Scientist: The target is YkuD, a putative L,D-transpeptidase from Bacillota, and the binder is a 65-residue minibinder.

Target sequence: MYLSPYIYSFLPLLRSPASYSITINVAARQLTLFKDGKVFKSYPVAVGKPSTPTPRGNFTIINKAVNPGGPFGARWLGLSKKGYGIHGTNNPSSIGKAVSNGCIRLHNPNVIELYNLVPIGTPVRIV

Starting binder: QSREQEKSVAEQLFLHFMRQYGEKLRELAAAMGAGDAARAREAFRQTRENRRQALEYFLRWLRLQ

Here is the predicted structure of the unmutated complex.
């Protein structure tokens, strides 16, 4: 049946992994997760204080950890900017404020969800 | 996860604390220049804490080689 080749061509597209990207708006203190080009989740974040600003630009997730230790809360997602990452917090009152040393902080439940969704290589735009 | 990922994380967390150490050294110098002893004392304490944490992640990185 000639329609069979079209069915086989369509099946791999239906099974393709989701494509994620992250945009962090520093002024709004908000992280938006896009799934397949559409807004999927939005989280409040802490960002760097003026003296230790969160870097702007285009980065990728280069590494990930569960329970990284220290002040990082439940998860670490490292950026391609060396020494910077998206992580949890042991100080949830900081969320929504410009108070960090430049990293992006999320509430622990939110960073756990983000960790579970996005793979290494996920693009991260910080504006 | 993988040993390569664990090494990459340890390195990045080391660099995170080394960056903070540099920032707190600058804060210490500024507080001393302003004659602000309380601010200087706190900045100095923070330099020690950041260096201690950097050492922890450096040793973690070494063990993974």
């Amino acid at each position: 049946m000639y329609l069979s080749p079209y069915i086989y061509s369509f099946l791999p597209l239906l099974r393709s992994p989701a494509s994620y990207s992250i945009t962090i708006n520093v002024a709004a203190r908000q992280l938006t997760l896009f799934k397949d080009g559409k807004v999927f989740k939005s989280y409040p974040v802490a960002v760097g204080k003026p003296s230790t600003p969160t870097p702007r630009g285009n980065f990728t997730i280069i590494n990930k950890a569960v329970n990284p230790g220290g002040p990082f809360g439940a998860r670490w997602l490292g950026l391609s900017k060396k020494g910077y990452g998206i992580h949890g917090t042991n100080n949830p009152s900081s969320i929504g404020k410009a108070v960090s040393n430049g990293c992006i902080r999320l509430h622990n439940p939110n960073v756990i969800e983000l960790y579970n969704l996005v793979p290494i290589g996920t693009p991260v735009r910080i504006v | 996860q993988s040993r390569e990922q664990e090494k990459s994380v340890a390195e990045q967390l080391f660099l995170h604390f080394m960056r903070q150490y540099g920032e707190k050294l600058r804060e210490l110098a500024a507080a001393m220049g302003a004659g602000d002893a309380a601010r200087a004392r706190e900045a100095f304490r923070q330099t020690r804490e950041n260096r201690r944490q950097a050492l922890e992640y450096f040793l973690r990185w070494l063990r993974l080689q």

Where is the site, and how are mutations judged?

Colleague: The site spans target strand residues, including N63, A65 and W76, and loops bearing T52, P68, F72, K82 to Y84, and N101. The binder meets it mainly through its first helix. Structures and outcomes are all computed, not measured, with each mutation's effect inferred from how a structure predictor scores the interface. Each variant is compared with the parent sequence, meaning the best design so far.

Scientist: What does Q12L+R19Y do? Binder Q12 lies against target W76 and G78 and hydrogen-bonds to N63 and the backbone of L79 and Y84. Binder R19 bonds to target Y84 and the backbone of G83 and N101.

Colleague: Predicted binding is far weaker, and the binder cannot be placed reliably. Leucine cannot make glutamine's side-chain hydrogen bonds, and tyrosine is a poor mimic of arginine, so either mutation could be responsible.

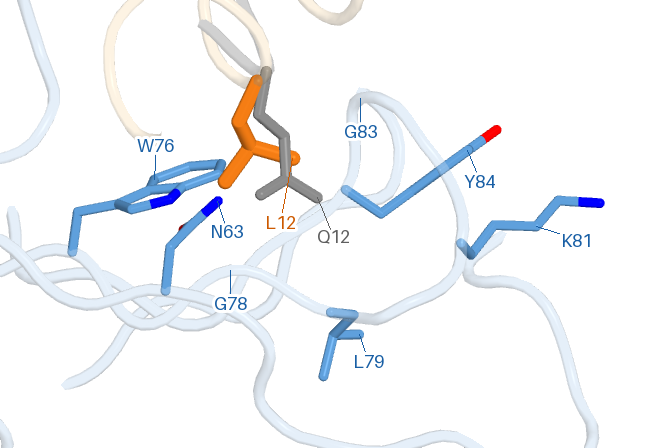
Q12L overlaid on the parent's pose near target N63, W76, L79 and Y84, with the old side chain gray, the new one orange and target residues blue. Dashes in these pictures mark polar contacts in a single prediction; only those that persist from model to model count as bonds in the text.

Scientist: And Q1L+V9N? Binder Q1 grazes target Y115, while binder V9 rests against target N63, A65 and W76.

Colleague: This is a much poorer predicted binder, again with no dependable pose. A polar asparagine may suit valine's partly nonpolar surroundings badly, though the two mutations are not separated here.

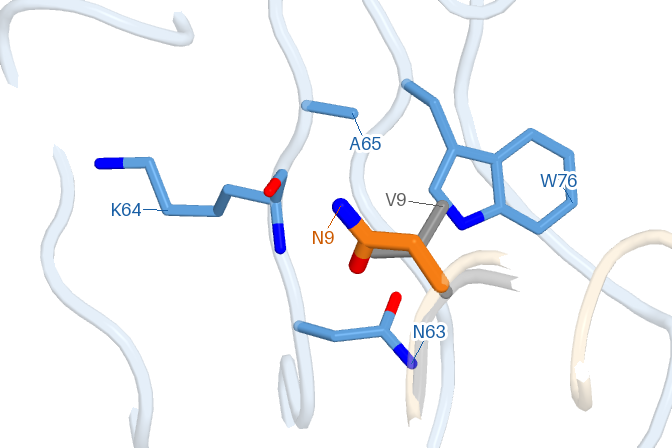
V9N overlaid on the parent's pose, beside target N63, A65 and W76.

Scientist: What about E23I? That glutamate, farther along the binder's first helix, touches target T52.

Colleague: Predicted binding is much stronger, and this becomes the parent sequence. The isoleucine contacts both T52 and N101 of the target, although binder R19 and Y57 lose some hydrogen bonds. A branched nonpolar side chain probably fits these loops without the cost of partly burying a charge.

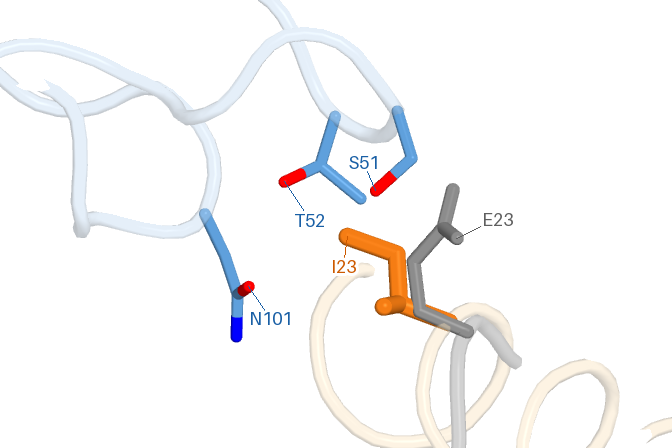
E23I beside target S51, T52 and N101.

Scientist: How does F17V+Y57H fare? Binder F17 sits against target P71 and F72, and Y57, on the binder's second helix, hydrogen-bonds to the backbone of target P68.

Colleague: It is far inferior by the score. The valine makes no lasting contact and the histidine only brushes P68. Both smaller side chains seem to fall short of the target, so the blame cannot be divided.

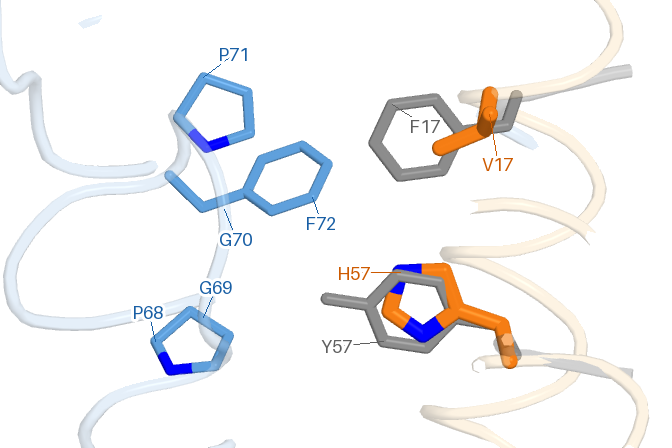
F17V+Y57H along the target loop from P68 to F72.

Scientist: Binder L13 lies against target F72 and W76. What happens with L13F?

Colleague: Predicted binding is improved, and the mutation is carried forward. Phenylalanine keeps both contacts and adds target P68, probably covering this hydrophobic patch more fully. Elsewhere, binder E11 gains a salt bridge to target K82, while binder Y57 loses its bond to P68.

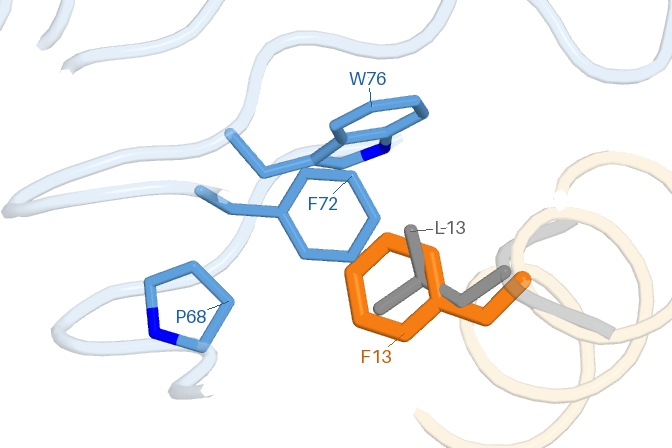
L13F among target P68, F72 and W76.

Scientist: And V9F, where the binder's valine now touches target N63 and A65?

Colleague: Predicted binding is sharply reduced. The ring contacts only A65, and binder S8 and F17 lose packing against target N63 and P71, respectively. It may be too bulky, nudging the helix out of place.

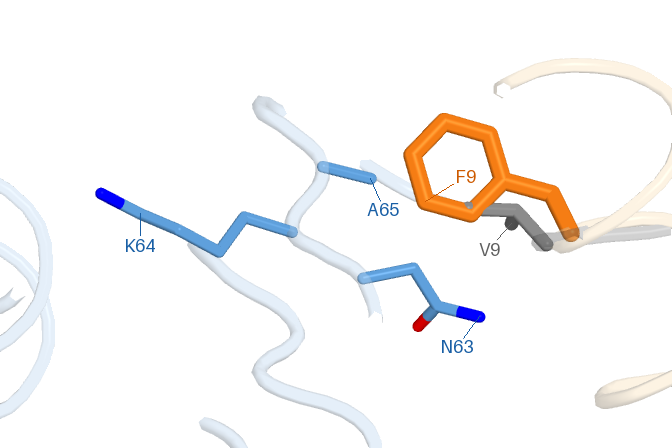
V9F beside target N63, K64 and A65.

Scientist: E11K reverses the binder charge that pairs with target K82. What follows?

Colleague: Predicted binding is essentially unchanged, so the parent sequence stays. The new lysine finds no steady partner. The salt bridge apparently adds little, as is common for ion pairs exposed to water.

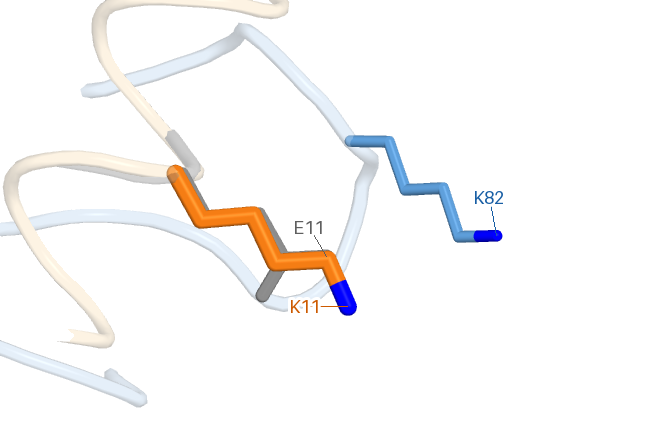
E11K with target K82.

Scientist: What about Q1I? The binder's first residue now skims target K64, A65 and V66.

Colleague: The variant is about level by the score and is not kept. Isoleucine makes no persistent contact, suggesting that this tip contributes little.

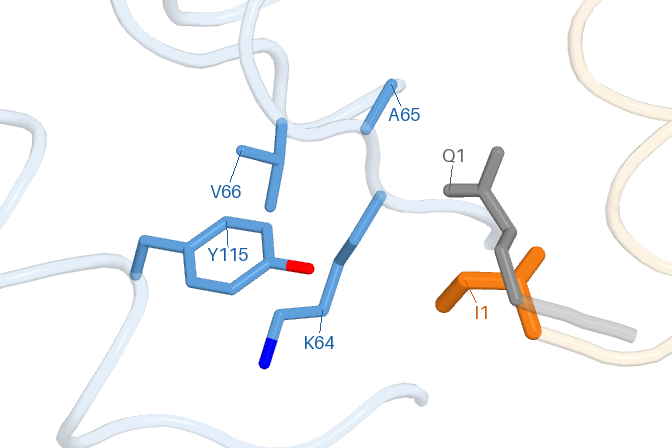
Q1I with target K64, A65, V66 and Y115.

Scientist: And Q5D+I23F? Binder Q5 touches target N63 and I120 and hydrogen-bonds to the K64 backbone, while binder I23 rests on target T52 and N101.

Colleague: That gives a far poorer predicted binder. Aspartate loses the glutamine's contacts, perhaps because it is shorter, while phenylalanine still meets T52 and N101. This casts suspicion on Q5D, but the ring's bulk could also hurt.

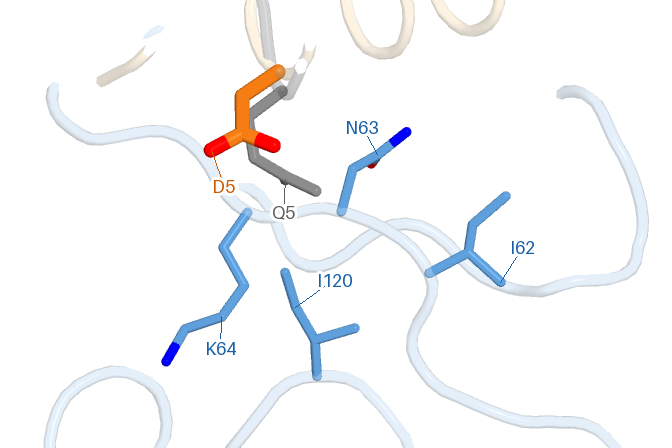
Q5D with target I62, N63, K64 and I120.

Scientist: Binder L15 leans on target K82. What does L15A do?

Colleague: It leaves predicted binding about the same, and leucine stays. Alanine still touches K82, so the longer side chain seems dispensable.

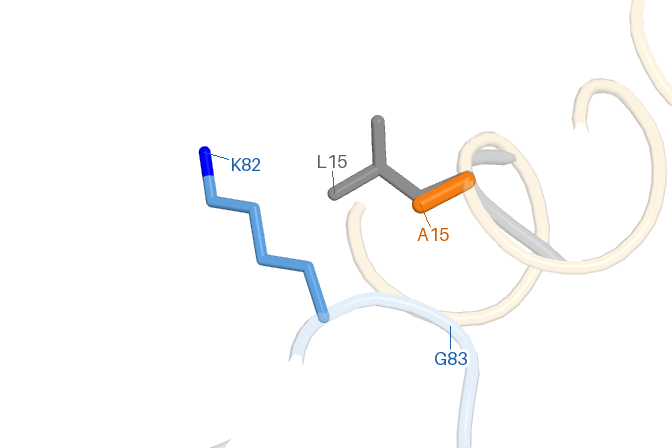
L15A beside target K82 and G83.

Scientist: How about I23K, replacing the binder's isoleucine against target T52 and N101?

Colleague: Predicted binding is much weaker. Lysine keeps T52, loses N101 and comes close to target K49, where the positive charges probably repel. Binder H16 also loses its hydrogen bond to the backbone of target G83.

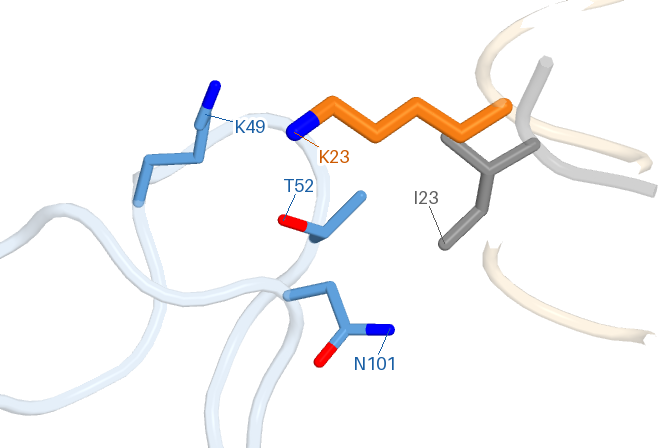
I23K with target K49, T52 and N101.

Scientist: What of L15Y+H16Y? Binder L15 touches target K82, and binder H16 lies against target F72 and G83, with that backbone bond.

Colleague: The pair is superior by the score and becomes the parent sequence. Binder Y15 still touches K82. Binder Y16 gives up the hydrogen bond but adds target P71 and C103 to its packing, while binder F17 loses P71. The broader coverage by Y16 is a plausible reason, though the mutations come together.

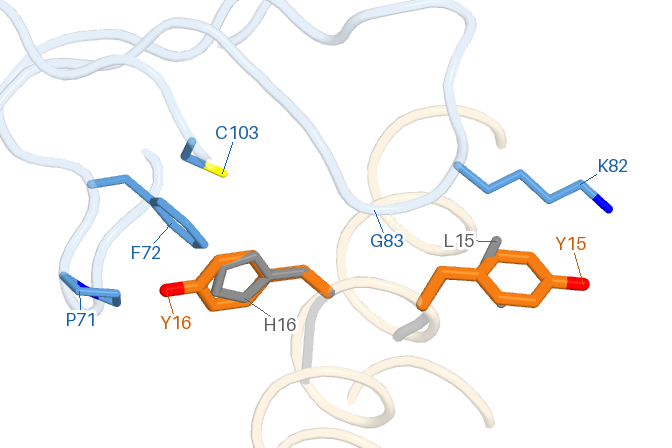
L15Y+H16Y with target P71, F72, K82, G83 and C103.

Scientist: And F13L+F17I? Binder F13 covers target P68, F72 and W76, and binder F17 also touches F72.

Colleague: Predicted binding is greatly reduced, and no trustworthy pose emerges. Removing both rings may undo the packing around target F72, but there are no reliable contacts to confirm it.

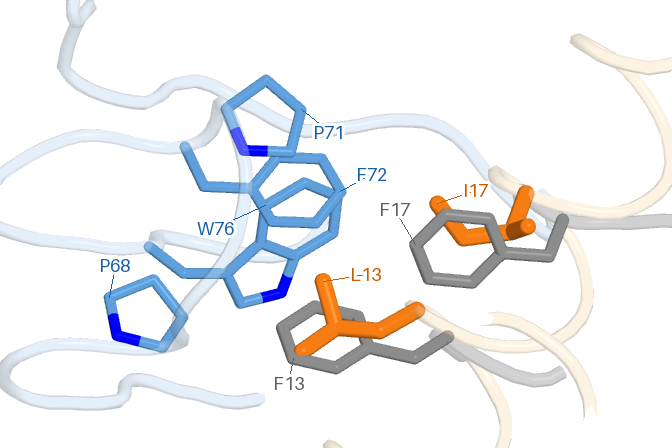
F13L+F17I with target P68, P71, F72 and W76.

Scientist: What about F13L+I23E? It restores two starting binder residues, one facing target P68, F72 and W76, the other T52 and N101.

Colleague: By the score, it is far inferior. Leucine loses P68, and glutamate loses N101 while forming a salt bridge with target K49. That bridge apparently cannot repay the lost packing, which fits the earlier separate gains from L13F and E23I.

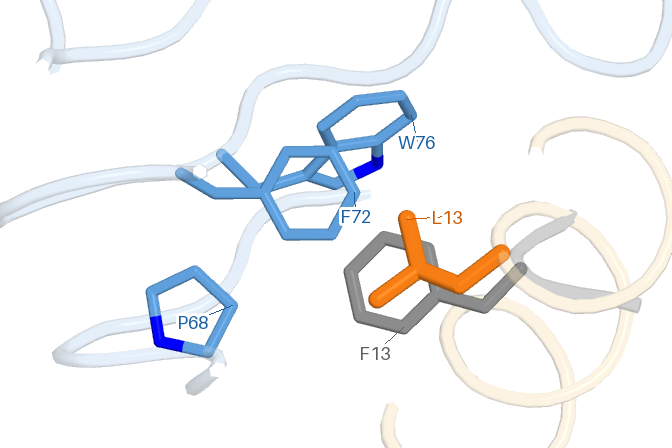
F13L among target P68, F72 and W76.

Scientist: And F13A alone, at that same target patch of P68, F72 and W76?

Colleague: It is a poorer predicted binder. Alanine has no stable contact with the target, which supports a contribution from the ring itself.

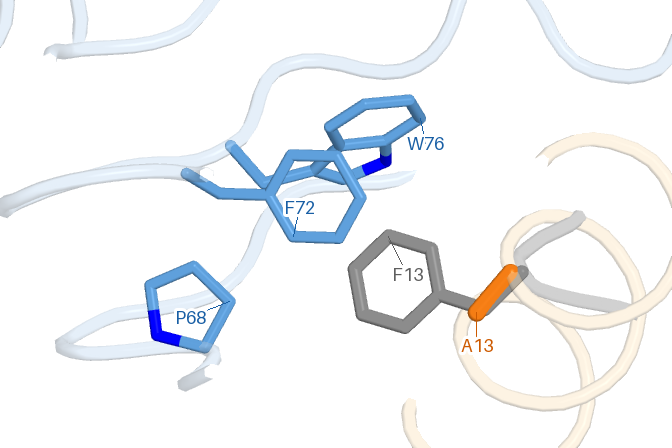
F13A with target P68, F72 and W76.

Scientist: F17Y adds a hydroxyl to a binder ring that touches target F72. How does it fare?

Colleague: Predicted binding is practically unchanged, so phenylalanine stays. Tyrosine only brushes target G70, P71 and F72. Either ring may serve, though the contacts don't explain why looser packing is tolerated.

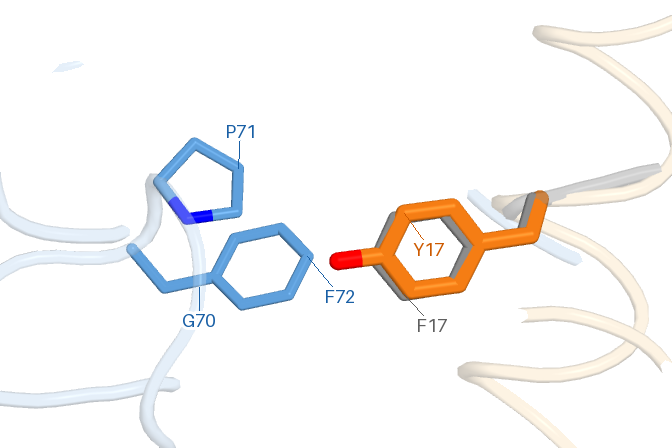
F17Y beside target G70, P71 and F72.

Scientist: What does Y15A do, given that the binder's tyrosine rests on target K82?

Colleague: The two are comparable by the score, and the parent sequence is retained. Alanine again touches K82. This suggests that H16Y supplies most of the gain from L15Y+H16Y.

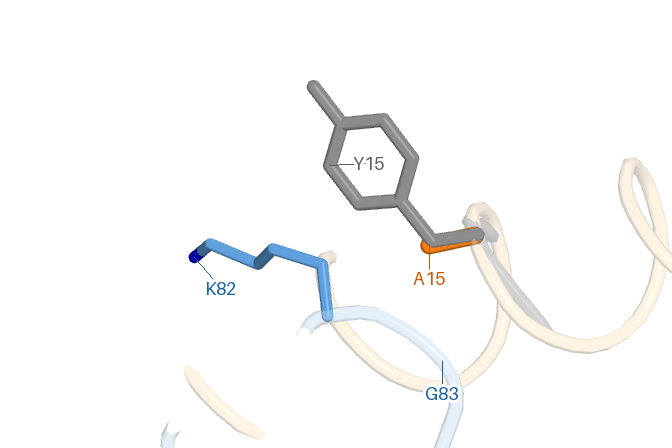
Y15A beside target K82 and G83.

Scientist: And S8A? Binder S8 sits against target N63, hydrogen-bonding to it through both side chain and backbone.

Colleague: Predicted binding holds roughly steady, and serine stays. Alanine only grazes N63, and binder Q12 trades its hydrogen bond to that residue for packing. These bonds seem to offer little net benefit, perhaps because water can replace them.

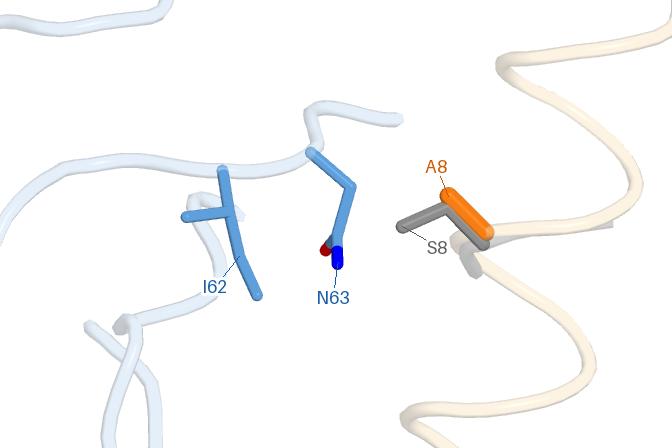
S8A beside target I62 and N63.

Scientist: Which design is best overall?

Colleague: The one carrying L13F+L15Y+H16Y+E23I. It is a far better predicted binder than the start, with a confidently modelled interface.

Final sequence: QSREQEKSVAEQFFYYFMRQYGIKLRELAAAMGAGDAARAREAFRQTRENRRQALEYFLRWLRLQ

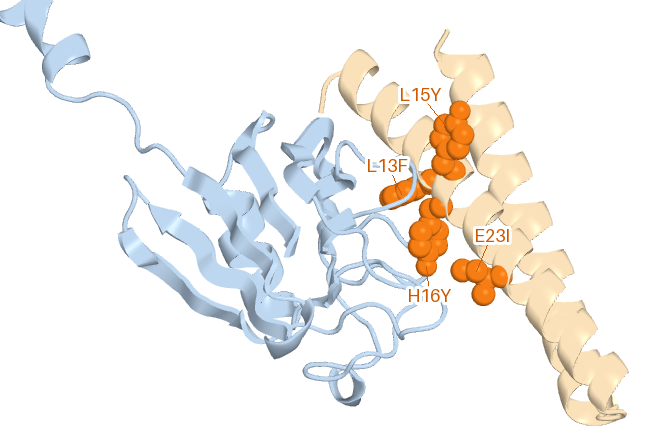
The whole final complex, with the target pale blue, the binder pale orange and the side chains that differ from the start as orange spheres.

Scientist: So what does this target want from a binder?

Colleague: The predictions favor a helix with aromatic side chains gathered around target F72. Binder F13 spans target P68, F72 and W76, and binder Y16 probably helps by reaching target P71 and C103. Binder position 17 accepts phenylalanine or tyrosine. At position 23, isoleucine against target T52 and N101 is strongly preferred to glutamate or lysine, and position 9 favors a compact valine against target N63 and A65.

They also favor keeping binder Q5, Q12 and R19, long polar side chains that hydrogen-bond to the target backbone, although that evidence comes only from paired mutations. Binder positions 1, 8, 11 and 15 tolerate the single substitutions tried, so a visible contact need not be an important one. For predicted binding, avoid bulk and possibly polarity at binder position 9, charge at 23, and loss of the ring at 13 or, less certainly, at 17.